# Substitutions in a minibinder against a DUF6075 protein

The target was a DUF6075 family protein from Halalkalibacter alkalisediminis, or possibly one domain of it. The binder was an 83-residue helical miniprotein.

Target sequence: MFLSYEHEKAFFSIREEAAGKYKNNKEYMSVAFLMAGNEELKQKMKPYFDMDEGFFKSALMFEKEDFSTSLQVMAKLAVHLFNNNETVDPLDLIGYLDEDNFELALQVIKFRKYGLDQGYTAKDGNMMIR

Starting binder: MRSEYEELLEIFRSLSLAEKAEFVRLFAEANPRGAEAMIRELGLGPDPEGYTEAQFEAVFDYLHRKNYDLAEKYLRELAERRQ

The two are predicted to dock like this:
Amino acid sequence: MFLSYEHEKAFFSIREEAAGKYKNNKEYMSVAFLMAGNEELKQKMKPYFDMDEGFFKSALMFEKEDFSTSLQVMAKLAVHLFNNNETVDPLDLIGYLDEDNFELALQVIKFRKYGLDQGYTAKDGNMMIR
Amino acid sequence: MRSEYEELLEIFRSLSLAEKAEFVRLFAEANPRGAEAMIRELGLGPDPEGYTEAQFEAVFDYLHRKNYDLAEKYLRELAERRQ
Repeated sequence: MFLSYEHEKAFFSIREEAAGKYKNNKEYMSVAFLMAGNEELKQKMKPYFDMDEGFFKSALMFEKEDFSTSLQVMAKLAVHLFNNNETVDPLDLIGYLDEDNFELALQVIKFRKYGLDQGYTAKDGNMMIR
Repeated sequence: MRSEYEELLEIFRSLSLAEKAEFVRLFAEANPRGAEAMIRELGLGPDPEGYTEAQFEAVFDYLHRKNYDLAEKYLRELAERRQ
């Protein structure tokens, strides 16, 4: 599920900033999951994503921030999973993302489907639960 | 200064019921999947002409959070039409 211990640590750090009603919301937490996995993405997206008030100013984000092609694909994926205002072509995930970002994209899609509460445990080196 | 929530809420409350129904229709045209999700989450009917004031308030609260971009866009557009 999480790509690394550092990804997991960053995710929960971001989650602690969220108002309680959003801490278990898959739509909000998918954006947090994605930001936690890429520091540059996080720096560029976080100013527009207010988890205390519960809004995401994604149009302003795309206007003000200078995303590389790969990071733009990741940012569009975040918005897509959040509220469907953007679309993402799977071939763009395949074609523009390096190995680490591609794995992160796959895992955030899985996270959006199942959330955190589906029996996941911290890795102990043996298995991931469904 | 007013919060972003309070500013948009003031615009929304200034709209007639017909304008609030148009707000919902504009959202649904721009993001049909998002509208379907909202309708399901809030237990609403398919025709915004039939919504109560309380249902429109719930719509505003939902969209202000879940789709700030389109909520702001259409609220400001409808407010401009009144000038």

The target's site combined helical residues (K21, Y22, E27, Y28, S58, A59 and F82) with two loop stretches, E53 to K57 and N83 to N85. It offered aromatic rings, charges of both signs and backbone groups available for hydrogen bonding.

Nothing here was made or measured; all structures and outcomes were computed. Each candidate was built from and compared with the template, the best design up to that point.

## R65A and D69N

Binder R65, in helix 4, hydrogen-bonded to target Y22 and lay near the like-charged K21. Binder D69, in helix 5, rested against target S58 and A59, hydrogen-bonding to both backbones and the S58 side chain. When R65A and D69N were applied, predicted binding fell sharply. No reliable pose emerged, and either lost charge could have mattered.

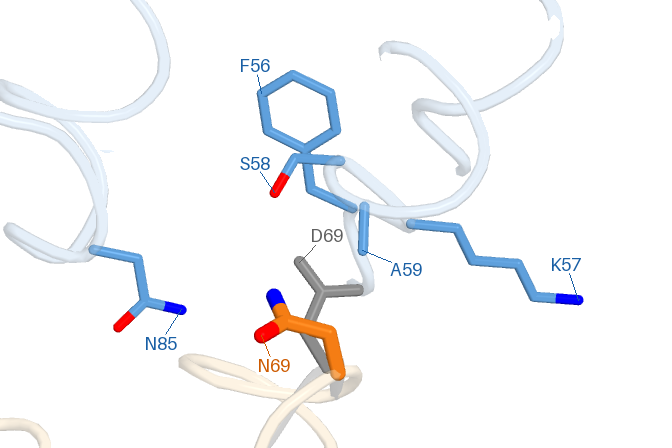
D69N near target S58 and A59, laid onto the template's pose, with the old side chain gray, the new one orange and target residues blue. The close-ups each come from a single predicted structure, whose polar contacts are dashed; the text counts only contacts that most of the models share.

## D69S

This candidate shortened only binder D69, the partner of target S58 and A59. D69S seemed to hurt predicted binding badly. The binder could not be placed with confidence, suggesting that this template depended on the aspartate.

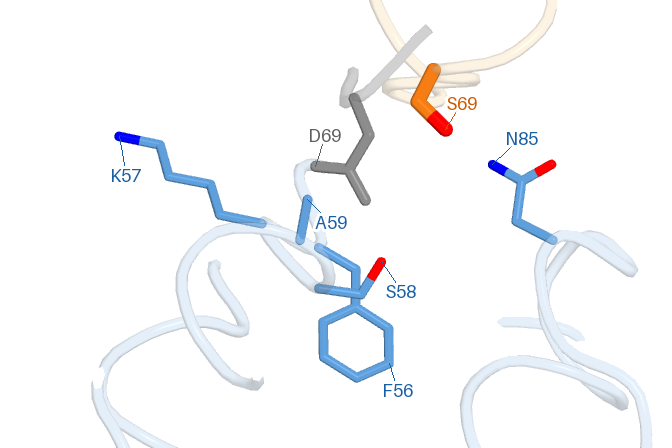
D69S beside target F56 to A59 and N85.

## Y68F and L70M

In helix 5, binder Y68 lay against target F55 and K57, and binder L70 against target N85. For Y68F with L70M, the computed verdict was unfavorable. With the pose uncertain, the missing hydroxyl and the more flexible methionine both remained suspects.

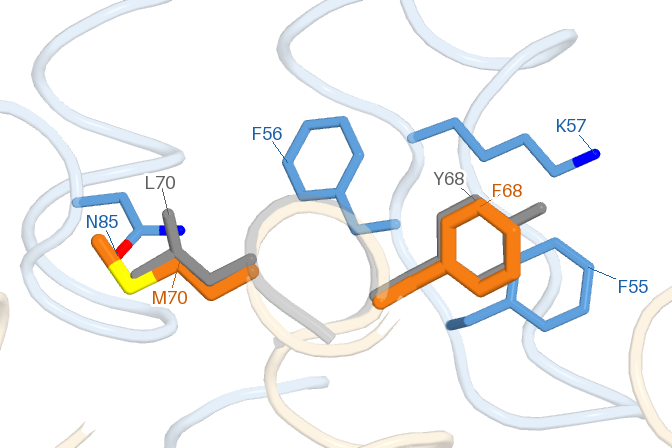
Y68F and L70M with target F55, F56, K57 and N85.

## E4R and L70Y

Binder E4, in helix 1, formed a salt bridge with target K57, while binder L70 touched target N85. Predicted binding by the E4R and L70Y variant trailed the template's by far, and no convincing complex formed. Arginine may have repelled K57, though the bulky tyrosine could also have contributed.

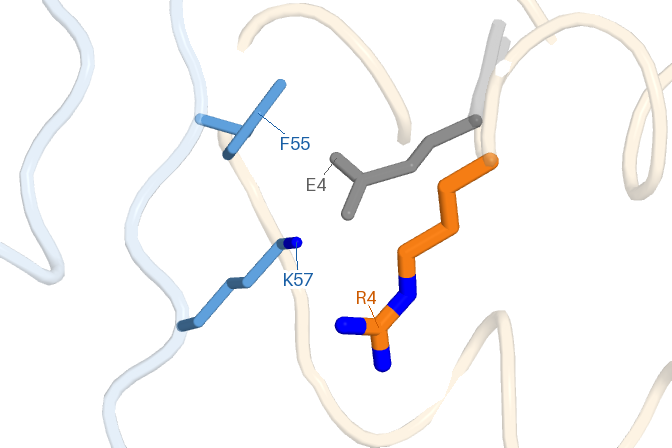
E4R near target F55 and K57, laid onto the template's pose.

## H64F and N67H

Binder H64, in helix 4, only grazed target F55, and binder N67, in the following loop, hydrogen-bonded to target N85. With H64F and N67H in place, the binder was predicted to outperform the template greatly.

F64 now settled against F55, and H67 against target N83. Binder R65 also gained a salt bridge and a backbone hydrogen bond with target E53. A nonpolar ring plausibly suited F55 better than histidine had, but the credit belonged to the pair. This candidate became the template.

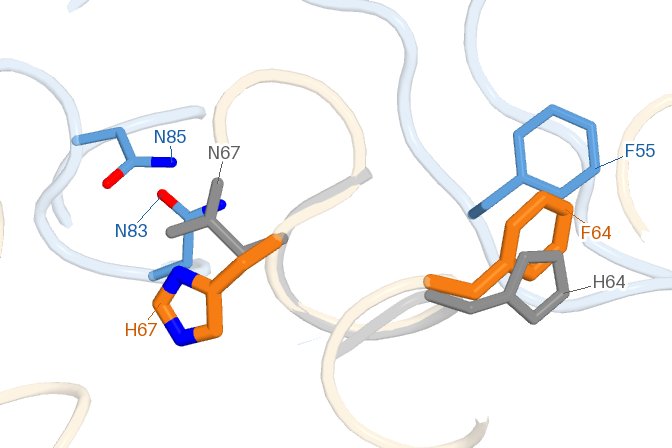
H64F and N67H with target F55, N83 and N85.

## D69T

Binder D69 still engaged target S58 and A59. When D69T was applied, predicted binding went down. Threonine kept hydrogen bonds to the S58 side chain and A59 backbone, and still touched A59, but lost the bond to the S58 backbone. Its branched shape may have hindered that approach.

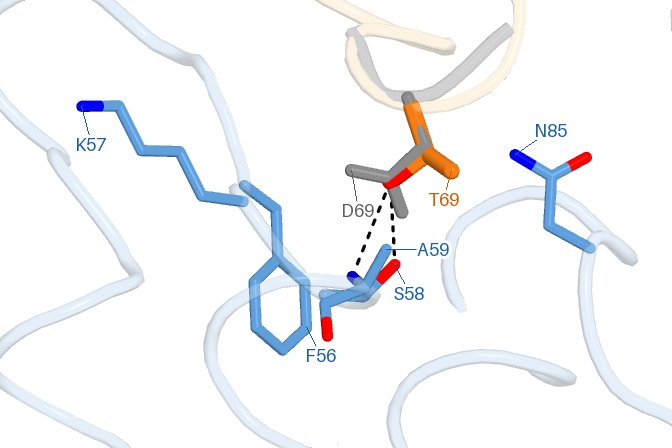
D69T beside target F56 to A59 and N85.

## D69G and A71L

Binder D69 bonded to the backbone of target S58 and A59, whereas its helix 5 neighbor A71 had no lasting target contact. D69G with A71L seemed very harmful to modelled binding, and the pose became unreliable. Glycine offered no hydrogen-bonding side chain and tends to loosen helices, though leucine might also have disturbed the fold.

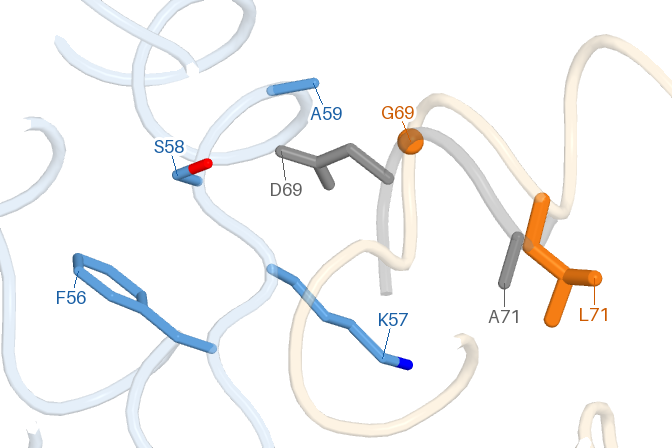
D69G and A71L near target F56 to A59.

## K20R and D69S

Binder K20, in helix 2, made no steady contact with the target, and binder D69 held target S58 and A59. For K20R with D69S, the predicted verdict was favorable, and both were carried forward.

S69 kept the hydrogen bonds to both backbones and the contact with A59, while R20 remained unengaged. Binder H67 gained a hydrogen bond to target N85, and binder E4 lay against target K57. D69S alone had fared badly in the starting design, so its effect apparently depended on context. Perhaps F64 and H67 steadied the interface enough for serine to serve, or R20 helped indirectly.

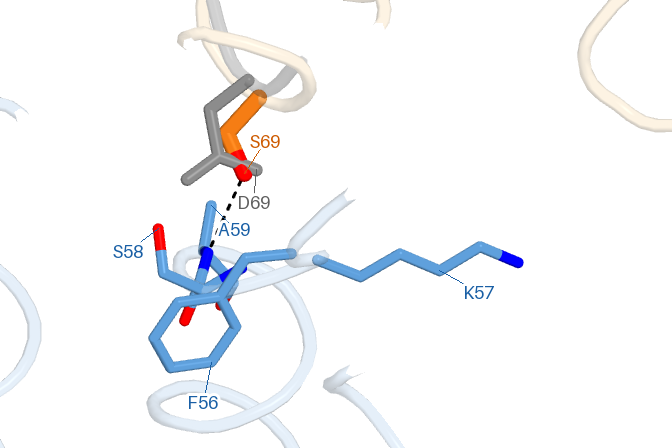
D69S with target F56, K57, S58 and A59.

## E4I and S69A

Binder E4 paired with target K57, and binder S69 bonded to the backbone of target S58 and A59. Computed binding by the E4I and S69A variant fell far behind the template's. No trustworthy pose remained. Each substitution removed a polar group used at the interface, so either could have been responsible.

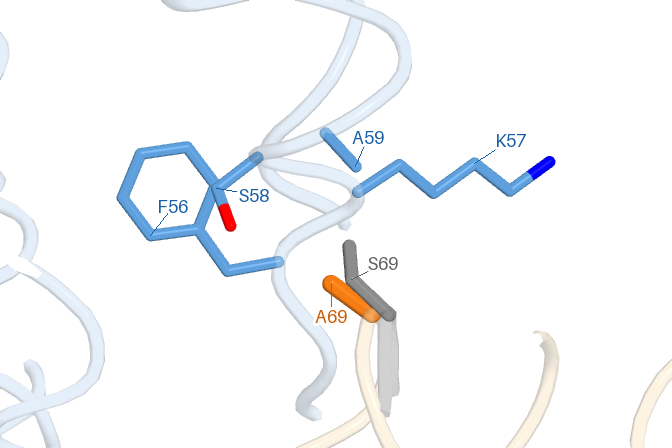
S69A near target F56 to A59.

## F64L and R65K

Binder F64 leaned on target F55, and binder R65 held target E53 by a salt bridge and a backbone hydrogen bond. With F64L and R65K in place, the binder was predicted to underperform the template severely. Its placement was uncertain. Although conservative on paper, the substitutions removed an aromatic face and arginine's branched hydrogen-bonding group together.

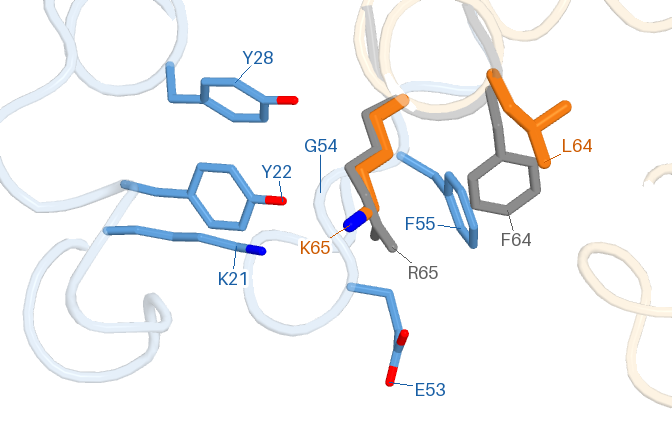
F64L and R65K with target K21, Y22, Y28 and E53 to F55.

## Y68Q

Binder Y68 spanned target F55 and K57. When Y68Q was applied alone, predicted binding dropped steeply and no dependable pose was found. A flexible amide probably could not replace a broad ring against phenylalanine and the hydrocarbon stem of lysine.

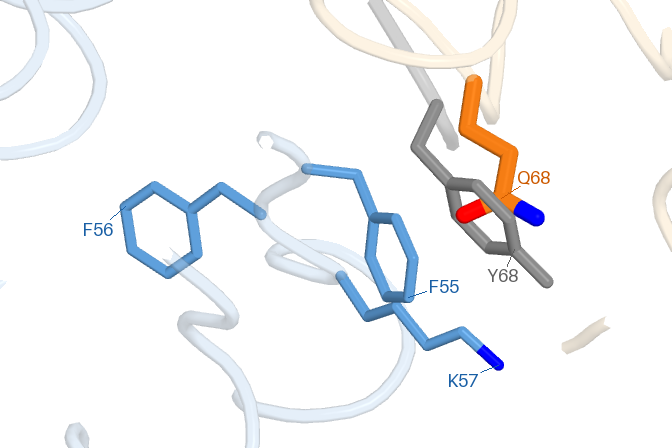
Y68Q beside target F55, F56 and K57.

## N31D and F64Y

Binder N31, in a loop, hydrogen-bonded to target N85 and the N83 backbone, while binder F64 met target F55. N31D with F64Y seemed to damage predicted binding heavily, leaving the pose unresolved. Aspartate lacks asparagine's side-chain hydrogen-bond donor, and tyrosine added a hydroxyl at a nonpolar contact; either might have been costly.

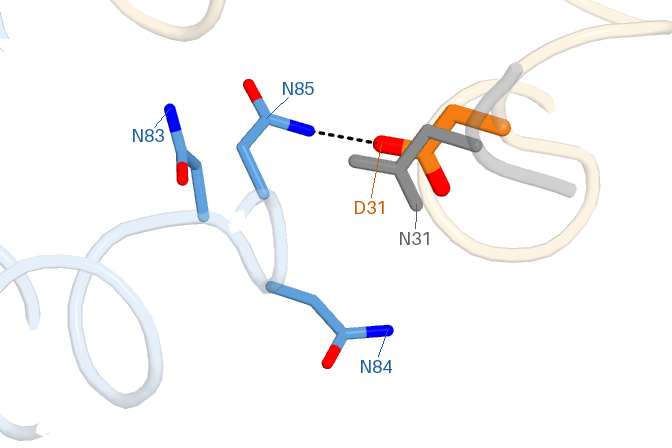
N31D near target N83, N84 and N85.

## Y68W and L70K

Binder Y68 covered target F55 and K57, and binder L70 adjoined target N85. For Y68W with L70K, the modelled verdict was strongly unfavorable.

Both new residues kept those partners, but their surroundings shifted. Binder Y5 and R65 now touched F55, and binder K66 touched target F82. Meanwhile binder F64 left F55, and binder E4 no longer lay against K57. The larger tryptophan may have displaced useful neighbors, although the lysine's share was unknown.

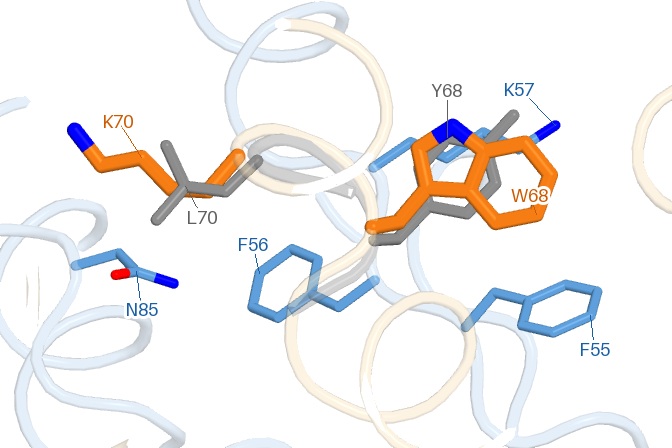
Y68W and L70K with target F55, F56, K57 and N85.

## R65N and Y68F

Binder R65 engaged target E53, and binder Y68 met target F55 and K57. Predicted binding by the R65N and Y68F variant lagged far behind the template's.

N65 hydrogen-bonded to the backbone of target E53 and G54 and, through its own backbone, to target Y28, but the salt bridge was gone. F68 kept its partners, and binder K66 gained contact with target F82. The lost charge or hydroxyl may have mattered, but the contacts did not settle which.

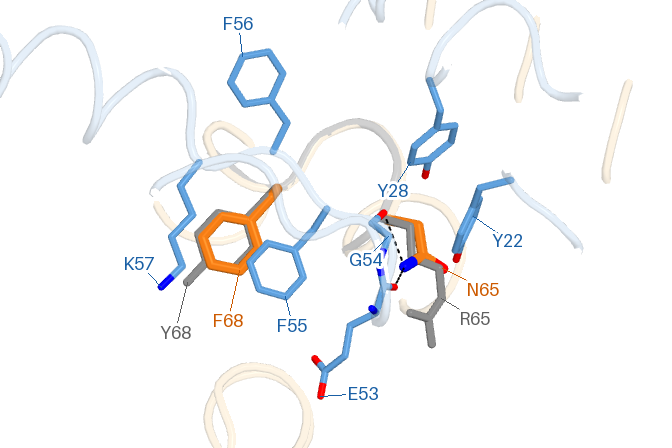
R65N and Y68F with target Y22, Y28 and E53 to K57.

## R2S

Binder R2, in the N-terminal loop, had no persistent target partner. With R2S in place, the binder was predicted to outperform the template. Serine rested against target E53, perhaps because a small side chain let the terminus approach more closely. This candidate became the template.

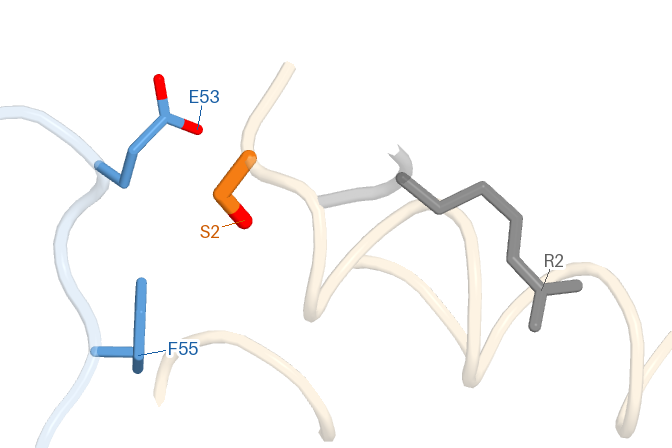
R2S near target E53 and F55, with the old binder laid onto the new pose.

## R65H

Binder R65 now touched target G54 as well as holding E53, and remained near the positive K21. When R65H was applied, predicted binding stayed about level, and the template was retained.

Histidine lost the salt bridge but kept the E53 backbone hydrogen bond, lay against E53 and G54, and bonded through its own backbone to target Y28. Binder S2 switched to hydrogen-bonding with E53, which binder F64 also reached. These contacts, and relief from K21 repulsion, may have offset the loss.

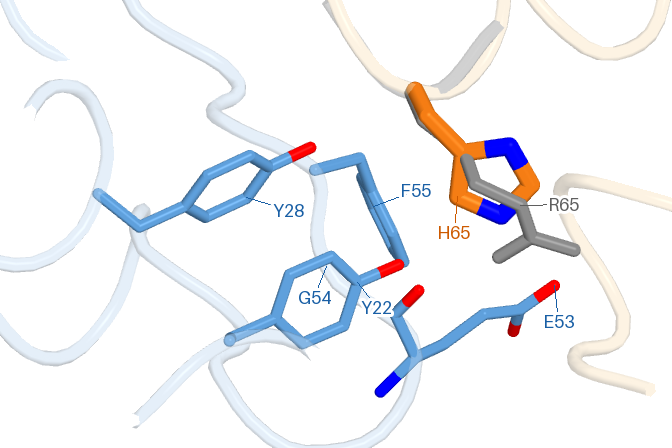
R65H with target Y22, Y28 and E53 to F55.

## E4D and R65E

Binder E4 touched target F55 and formed a salt bridge with K57, while binder R65 formed one with target E53. E4D with R65E seemed to weaken computed binding greatly, and no credible pose resulted. Glutamate at 65 would be expected to repel E53, and the shorter aspartate may have struggled to reach K57.

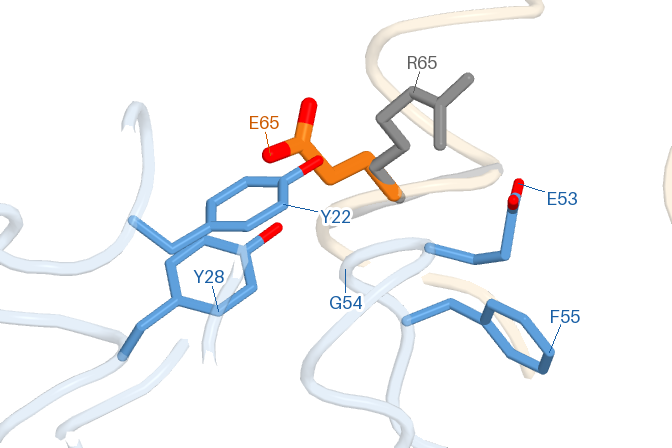
R65E near target Y22, Y28 and E53 to F55, laid onto the template's pose.

## R65K

Binder R65, the partner of target E53 and G54, was changed alone to lysine. For R65K, the predicted verdict was unfavorable. Lysine still touched G54 and sat near target K21, but lost both the salt bridge and the backbone bond to E53. Together with the histidine result, this suggested that engaging E53 mattered more than carrying a positive charge.

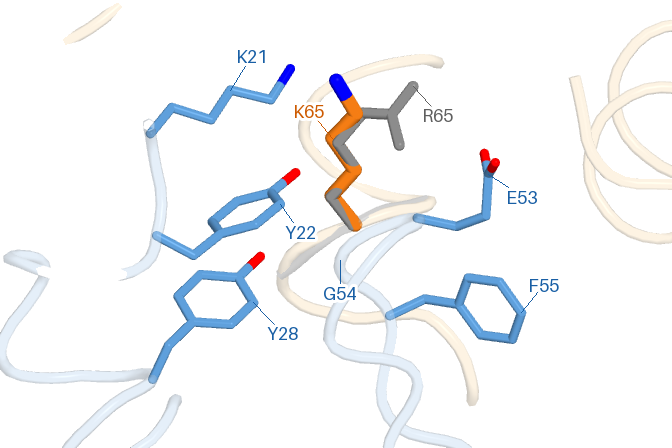
R65K with target K21, Y22, Y28 and E53 to F55.

## N31R

Binder N31 bridged target N85 and the N83 backbone. Predicted binding by the N31R variant trailed the template's. Arginine touched and hydrogen-bonded to N85 but lost N83. Binder L70 also parted from N85, and binder S69 lost its bond to the target S58 backbone, suggesting that the long side chain nudged helix 5 out of position.

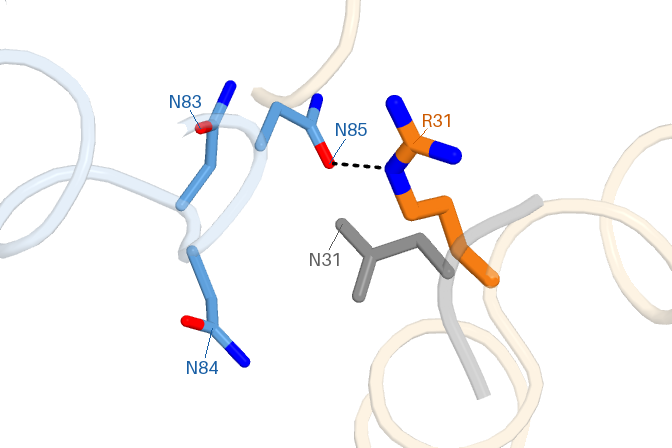
N31R beside target N83, N84 and N85.

## What this target wants from a binder

The best design carried R2S, K20R, H64F, N67H and D69S. It was predicted to bind far better than the starting binder, with a confidently modelled interface.

Final binder: MSSEYEELLEIFRSLSLAERAEFVRLFAEANPRGAEAMIRELGLGPDPEGYTEAQFEAVFDYLFRKHYSLAEKYLRELAERRQ

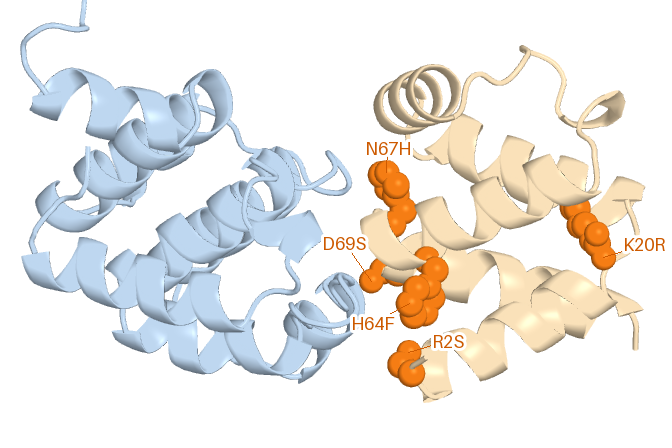
The final complex, with the target pale blue, the binder pale orange and side chains that differ from the start as orange spheres.

Binder positions 64 to 70 carried most of the interface, supported by 2, 4 and 31. Around target F55 and K57, the predictions favored phenylalanine at 64, tyrosine at 68 and glutamate at 4, though only 68 was varied alone. At target E53, they favored serine at 2 and arginine or histidine at 65.

For the backbone of target S58 and A59, they favored a compact, unbranched hydrogen-bonding residue at 69: aspartate, or serine in the later context that included R20. Along target N83 to N85, they favored asparagine at 31 and, less separably, histidine at 67 and leucine at 70. Binder K66 formed a salt bridge with target E27 and also contacted Y28, F82 and N83, but was never varied.

The predictions argued against glutamine at 68, lysine at 65, threonine at 69 and arginine at 31. On the weaker evidence of paired substitutions, they also disfavored reversing the charge at 4 or 65, stripping the polar group from 69, and replacing the rings at 64 and 68 even with close relatives.